A tyrosine on an aspartate-rich loop was the most distinctive residue of this site on the B30.2/SPRY domain-containing protein from Oscillibacter, the target of a 74-residue minibinder. All structures and binding changes described here were computed by a model, and none was measured.

Target sequence: MGECILAGHPQGGKIGDGTYTGDGQATRTISLGVTPKWVLVFDTKGRTAQYIYTSSGYRPNAYYGGLAITGSPSTAVSIVDGGFAVAYVDDTYGDDICTNYSGQAYNYIYGT

Starting binder sequence: SRERWLVKIRDEDKPPGDSVFVLAEQVAPNVYRFTHDGVTVEFRVEPGTDRGPVIRTNAPGKKRRYAPRRLRNQ

Predicted complex (target, then binder):
Amino acid sequence: MGECILAGHPQGGKIGDGTYTGDGQATRTISLGVTPKWVLVFDTKGRTAQYIYTSSGYRPNAYYGGLAITGSPSTAVSIVDGGFAVAYVDDTYGDDICTNYSGQAYNYIYGT
Amino acid sequence: SRERWLVKIRDEDKPPGDSVFVLAEQVAPNVYRFTHDGVTVEFRVEPGTDRGPVIRTNAPGKKRRYAPRRLRNQ
């Protein structure tokens, strides 16, 4: 995993990336060996959410990723000591959390 | 404002992201109806609740769950 400084930033952070395959557990920690300041998770199609139309508007239906920032978790991803947490929830009535669906491949990027 | 019910339709053999939501129409007091995949289903709700009865079918090779919920923001 290499270091990267984003163009246009006066102070560059370190950028890392990786992948994991979901294992179907309701909650799971993906270890990075560092506590990131932020992490973006998405599936192999680049999705963080699937949306549907309802009578009350366009809304998310399932979450395949998201952007988590220290102190500000997303619906499906949260930062923890040494990495980030992902989940699998099959909600009976509402939105599903699918950042740890069994057999599903995911990508992530993060900064420290 | 008019009460509306949305039915989450889940093929339990598929990933969650393949769920479908169908808007149900009121056909009588506390009774709603929807059609999906050529099948028409009616359900009764209890007044003042946000969740309706879960209906499951278990045909060979297709396990399907229907879960109605009330929409609060129209």
């Amino acid at each position: 995993m290499g270091e990267c400084i984003l163009a246009g930033h006066p102070q560059g952070g370190k950028i890392g990336d990786g992948t994991y395959t979901g294992d179907g557990q309701a909650t799971r920690t993906i270890s990075l060996g560092v506590t990131p300041k932020w992490v973006l998770v998405f599936d192999t199609k680049g999705r963080t959410a699937q949306y549907i139309y309802t009578s009350s508007g366009y809304r998310p239906n399932a979450y395949y990723g998201g952007l988590a920032i220290t102190g500000s978790p997303s619906t499906a991803v949260s930062i923890v000591d040494g990495g980030f947490a992902v989940a699998y929830v099959d909600d009976t009535y509402g939105d599903d959390i699918c950042t740890n669906y069994s057999g599903q491949a995911y990508n992530y990027i993060y900064g420290t | 404002s008019r009460e509306r019910w949305l039915v989450k339709i889940r093929d339990e053999d598929k990933p969650p992201g393949d769920s479908v939501f169908v808007l149900a129409e009121q056909v009588a007091p506390n009774v709603y109806r929807f059609t999906h995949d050529g099948v028409t289903v009616e359900f009764r709700v209890e007044p003042g609740t946000d969740r309706g009865p879960v209906i499951r079918t278990n045909a060979p090779g297709k396990k399907r769950r229907y879960a109605p919920r009330r929409l609060r923001n129209q």

In the starting complex, that tyrosine, Y93, lay against binder residues K8, R51, V54, A67 and R69. Binder R10 and R65 formed salt bridges with target D90, and K8 with D96. Binder P15, P16 and F21 rested on target Y101, Y88 and N61, respectively. Each trial mutated the binder and was compared with the baseline, the best design up to that point.

In trial 1, R65→Q gave a poorer predicted binder. On the binder's seventh strand, R65 had paired with target D90 and hydrogen-bonded to the D91 backbone. Glutamine is shorter and neutral, which may explain why the variant could not be placed reliably.

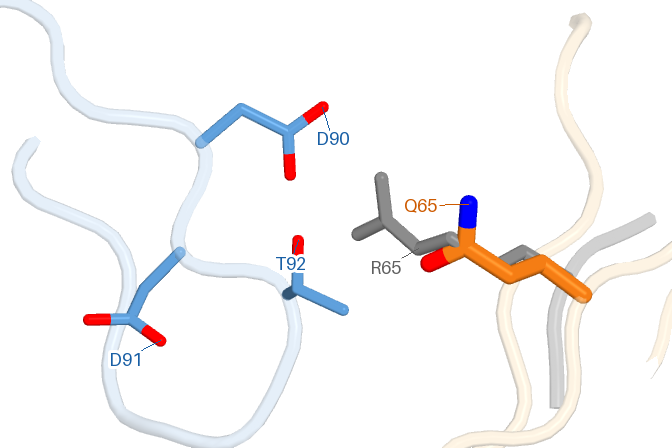
R65→Q near target D90, D91 and T92, with the old side chain gray, the new one orange and target residues blue. In every panel, a dashed line is a polar contact in that particular model; the discussion ignores those that don't recur across predictions.

A67→L, in trial 2, also made a poorer predicted binder. On the same strand, A67 had fitted against target T92 and Y93. The variant's pose was uncertain, possibly because leucine needed more room than this spot offered.

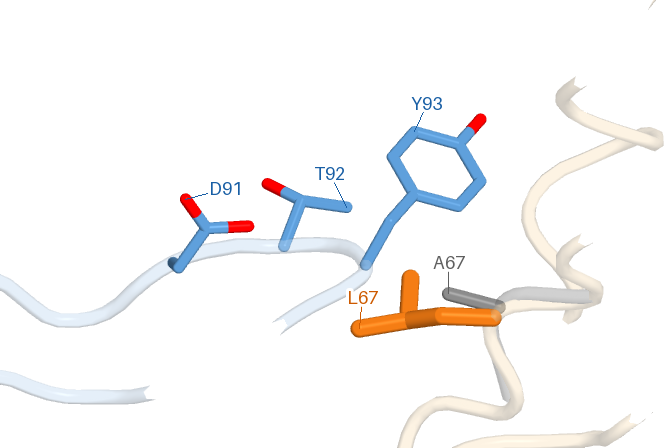
A67→L laid onto the earlier pose, beside target D91, T92 and Y93.

Trial 3 tested R51→L, and the predicted binder was again poorer. This loop arginine had lain against target Y93, and without it no dependable pose emerged. Leucine may have lacked the reach or the flat surface to cover the ring.

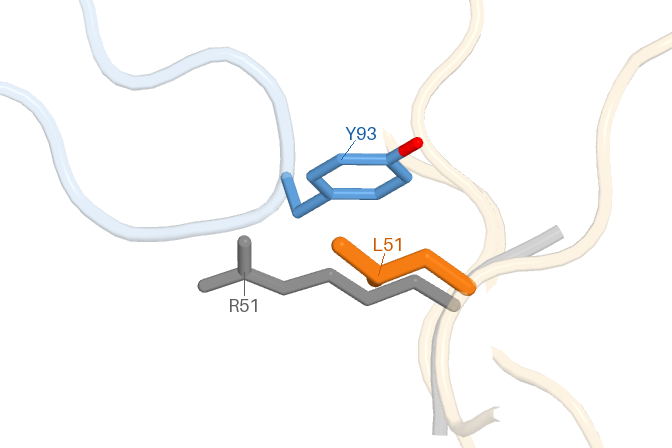
R51→L laid onto the earlier pose, beside target Y93.

With L6→E, trial 4 produced a far better predicted binder. L6, on the first strand, had made no consistent contact, whereas glutamate formed a salt bridge with target R59 and a hydrogen bond to S56. Binder F21 also gained packing on T54 and R59, and the S19 backbone bonded to N61. The acid probably anchored this side of the interface, and E6 entered the baseline.

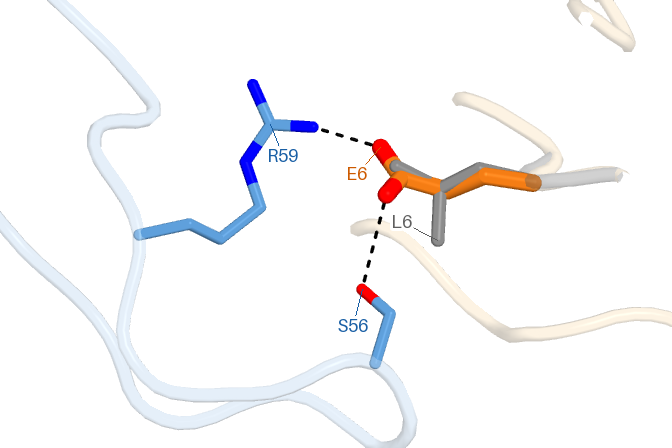
L6→E beside target S56 and R59, with the old binder laid onto the new pose.

Trial 5 combined K8→T, S19→E and F21→W, yielding a far poorer predicted binder. K8, on the first strand, had bridged to target D90 and D96; loop residue S19 had bonded to N61; and F21, on the second strand, had covered T54, R59 and N61. No convincing complex remained. Lost positive charge, added negative charge or the larger ring could each have contributed.

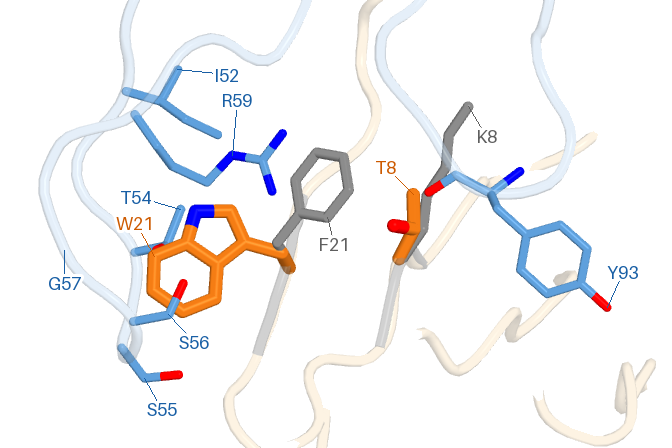
F21→W and K8→T laid onto the earlier pose, near target I52, T54, R59 and Y93.

V22→D made the design a far poorer predicted binder in trial 6. This second-strand valine had only grazed target S55, so its contacts did not explain why the pose became unreliable. Aspartate is unfavorable in strands and may have disturbed the binder itself.

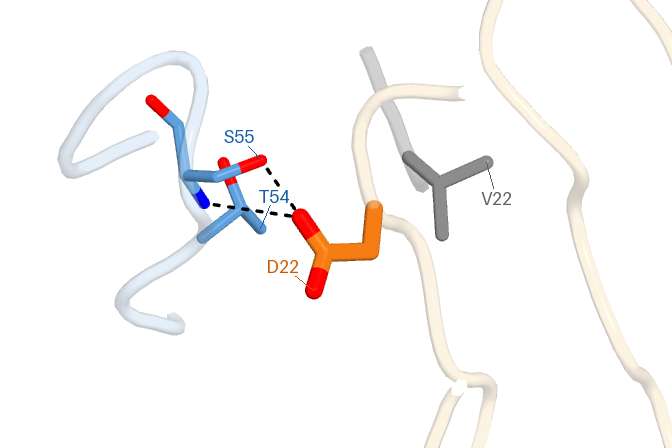
V22→D beside target T54 and S55.

In trial 7, A67→M resulted in a far poorer predicted binder. Alanine's close fit against target T92 and Y93 gave way to an uncertain placement. Even a flexible side chain was apparently too large here.

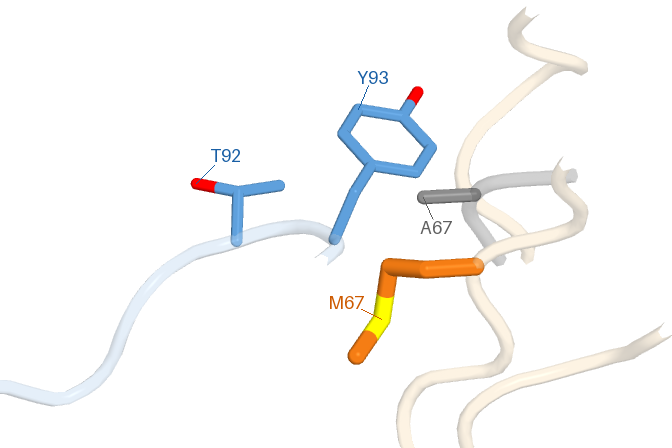
A67→M beside target T92 and Y93.

E6→A, F21→Y and A67→I together gave a far poorer predicted binder in trial 8, with no trustworthy pose. The mutations removed the acid facing target S56 and R59, added a hydroxyl to the ring on T54, R59 and N61, and put more bulk beside Y93. Their effects could not be separated.

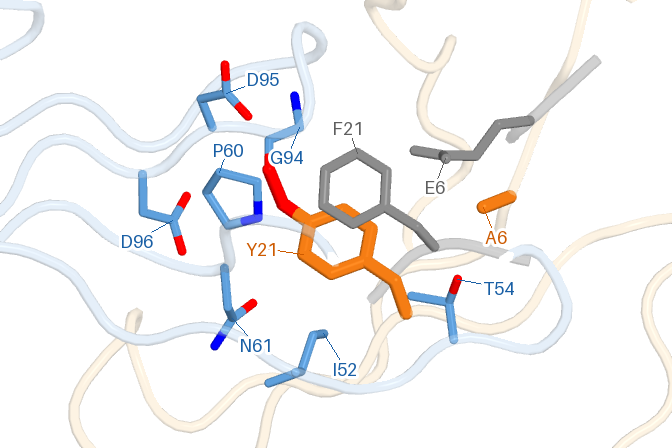
F21→Y and E6→A, with target residues including I52, T54, P60 and N61.

Trial 9 introduced E6→M, a poorer predicted binder. Methionine still touched target R59, but the salt bridge and the S56 hydrogen bond disappeared, as did binder F21's packing on T54 and R59. Like the original leucine, it suggested that a nonpolar chain could not substitute for the acid.

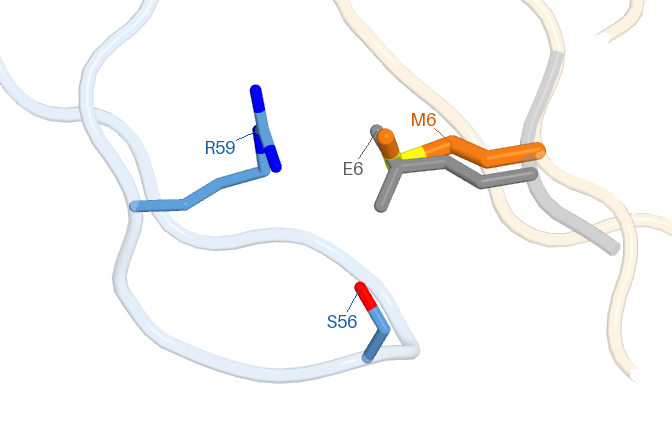
E6→M beside target S56 and R59.

From P16→V, in trial 10, came a better predicted binder. This loop position kept its backbone hydrogen bond to target Y88 and its packing on Y88, D90 and D96. Its contact with V89 dropped out, as did those of binder P15 with Y88 and R65 with T92. The contacts thus did not explain the gain, although removing proline's ring may have eased the loop. V16 was carried forward.

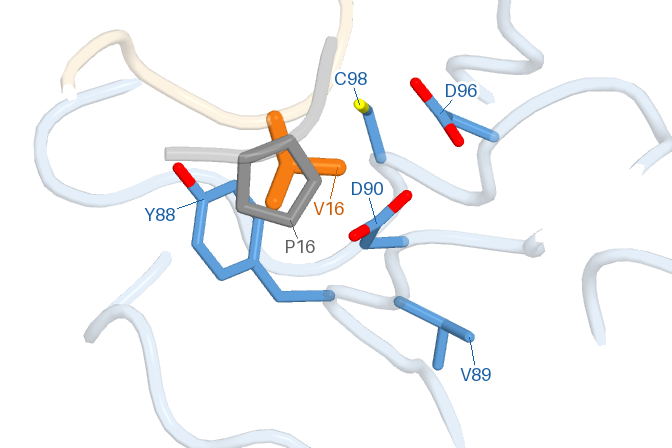
P16→V among target Y88, V89, D90, D96 and C98.

Trial 11 made D18→N, P29→D and T57→N together and delivered a better predicted binder. Loop residue 18 had brushed target N61 and D96, and now also brushed Y101. Positions 29, in a loop, and 57, on the sixth strand, had no stable target contact before or after. Removing an acid near D96 may have relieved repulsion, but no mutation was isolated. All three joined the baseline.

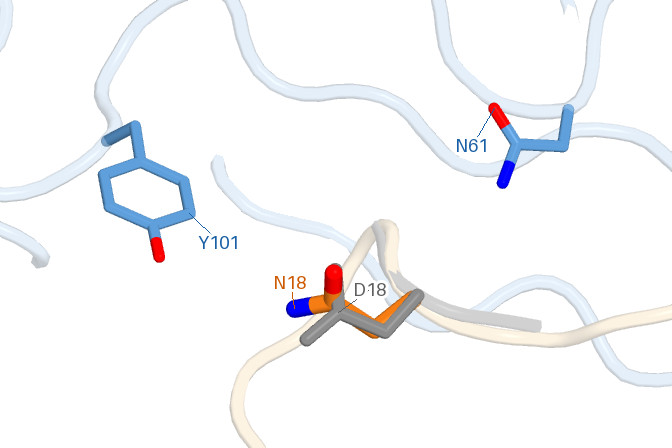
D18→N beside target N61 and Y101.

R51→Y left an essentially equivalent predicted binder in trial 12. Tyrosine lay on target Y93 as arginine had, and binder K8 picked up a salt bridge with D90. Together with the leucine result, this suggested that a far-reaching, flat group mattered more than charge. The baseline kept R51.

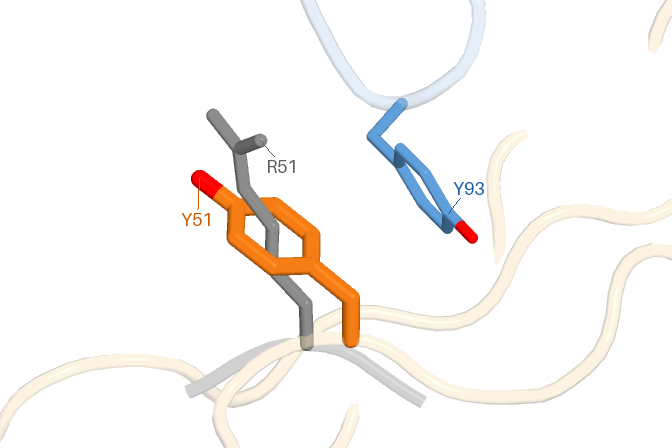
R51→Y beside target Y93.

In trial 13, A67→V led to a poorer predicted binder. Valine still met target T92 and Y93, but binder K8 lost its packing on Y93. New bonds from K8 to D90 and from S19 to D96 did not compensate. Even modest added bulk seemed to disturb the fit around the tyrosine.

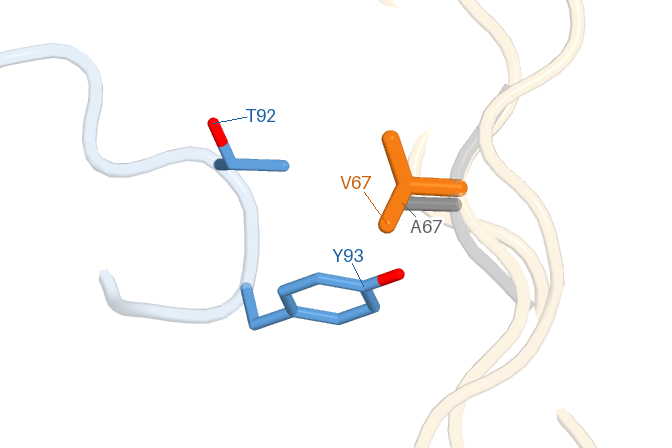
A67→V beside target T92 and Y93.

The V16→M variant of trial 14 was a poorer predicted binder. Methionine retained the baseline's packing on target Y88, V89, D90 and D96 and reached C98, while binder K8 gained a bridge to D90. However, the backbone hydrogen bond to Y88 was lost, which probably outweighed these additions.

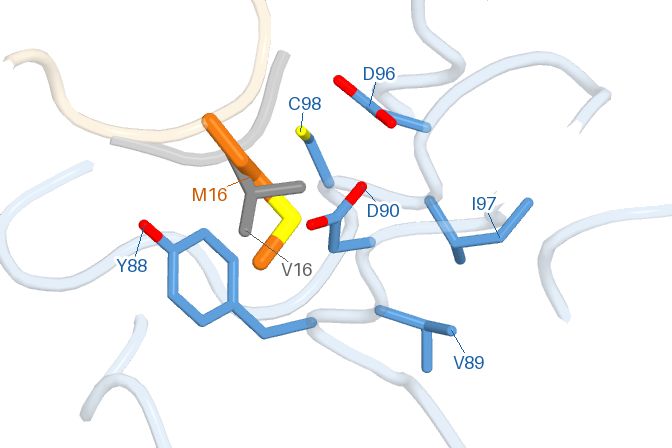
V16→M among target Y88, V89, D90, D96 and C98.

K8→Q, in trial 15, produced a far poorer predicted binder. Lysine had paired with target D96, bonded to the D91 and G94 backbones and lain along Y93. With glutamine, the model found no secure placement, suggesting that this acidic loop needed the charged amine.

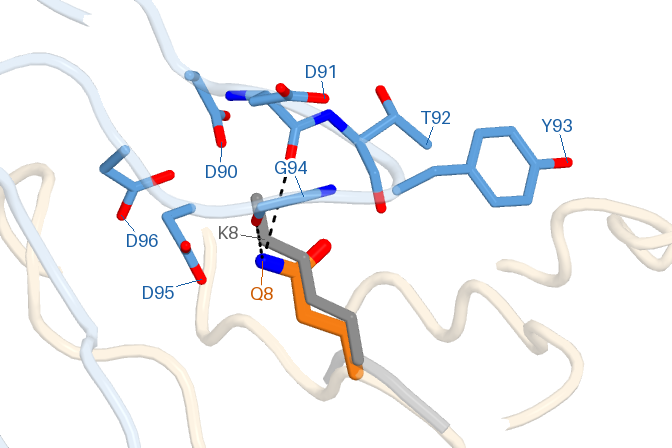
K8→Q beside the target segment from D90 to D96.

Trial 16 tested R65→T, and the result was a poorer predicted binder. Threonine made no lasting target contact, giving up the D90 salt bridge and the D91 backbone bond, although binder S19 gained a hydrogen bond to D96. As with glutamine, the missing reach and charge were the likely cause.

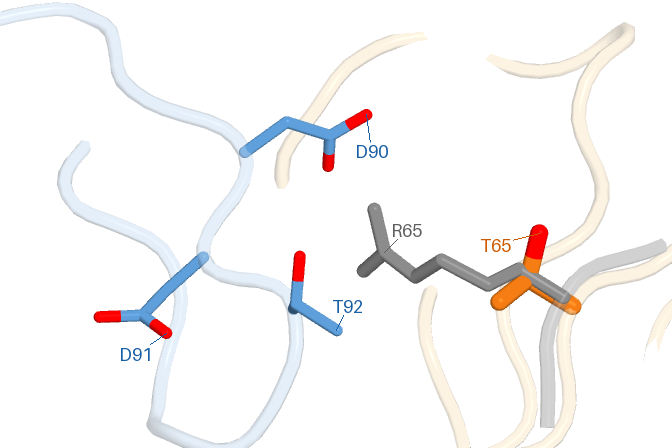
R65→T near target D90, D91 and T92.

With V16→F, trial 17 gave a comparable predicted binder. Phenylalanine preserved valine's packing and the backbone bond to target Y88, so size alone did not account for methionine's result. Binder K8 gained a bridge to D90, while P15 lost contact with Y101 and G17 its bond to N61. V16 was retained.

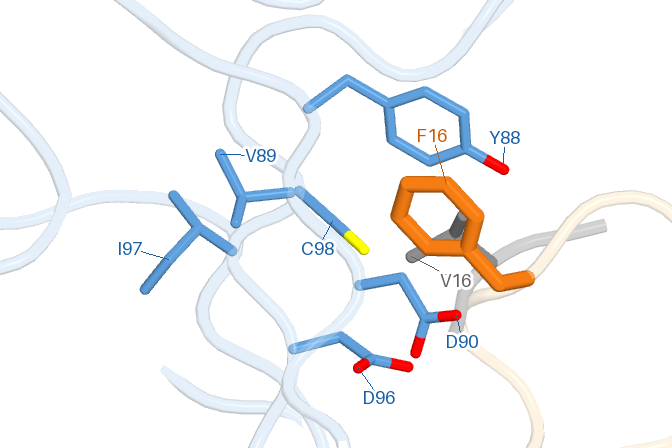
V16→F among target Y88, V89, D90, D96 and C98.

The best design was that of trial 11, carrying L6→E, P16→V, D18→N, P29→D and T57→N. It was a far better predicted binder than the starting design, and its interface was modelled with confidence.

Final binder sequence: SRERWEVKIRDEDKPVGNSVFVLAEQVADNVYRFTHDGVTVEFRVEPGTDRGPVIRNNAPGKKRRYAPRRLRNQ

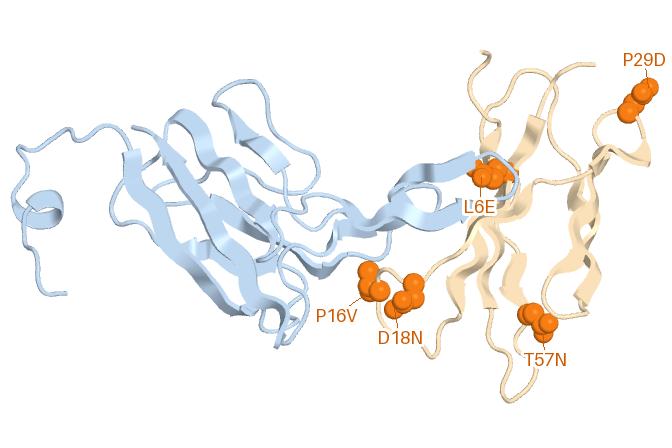
The final complex, with the target pale blue, the binder pale orange and side chains that differ from the start as orange spheres.

Overall, the predictions favored matching the target's charges on both sides of the site: glutamate at binder position 6 for target R59 and S56, and lysine at 8 and arginine at 65 for the acidic stretch from D90 to D96. Around target Y93, they favored alanine at 67 and arginine or tyrosine at 51. At 16, valine or phenylalanine served, with the backbone bond to target Y88 intact. Binder R10 on D90 and F21 on I52, T54, R59 and N61 also carried the modelled interface, although neither was mutated alone. The predictions argued against neutral replacements at 6, 8 or 65, larger side chains at 67, leucine at 51, methionine at 16 and aspartate at 22.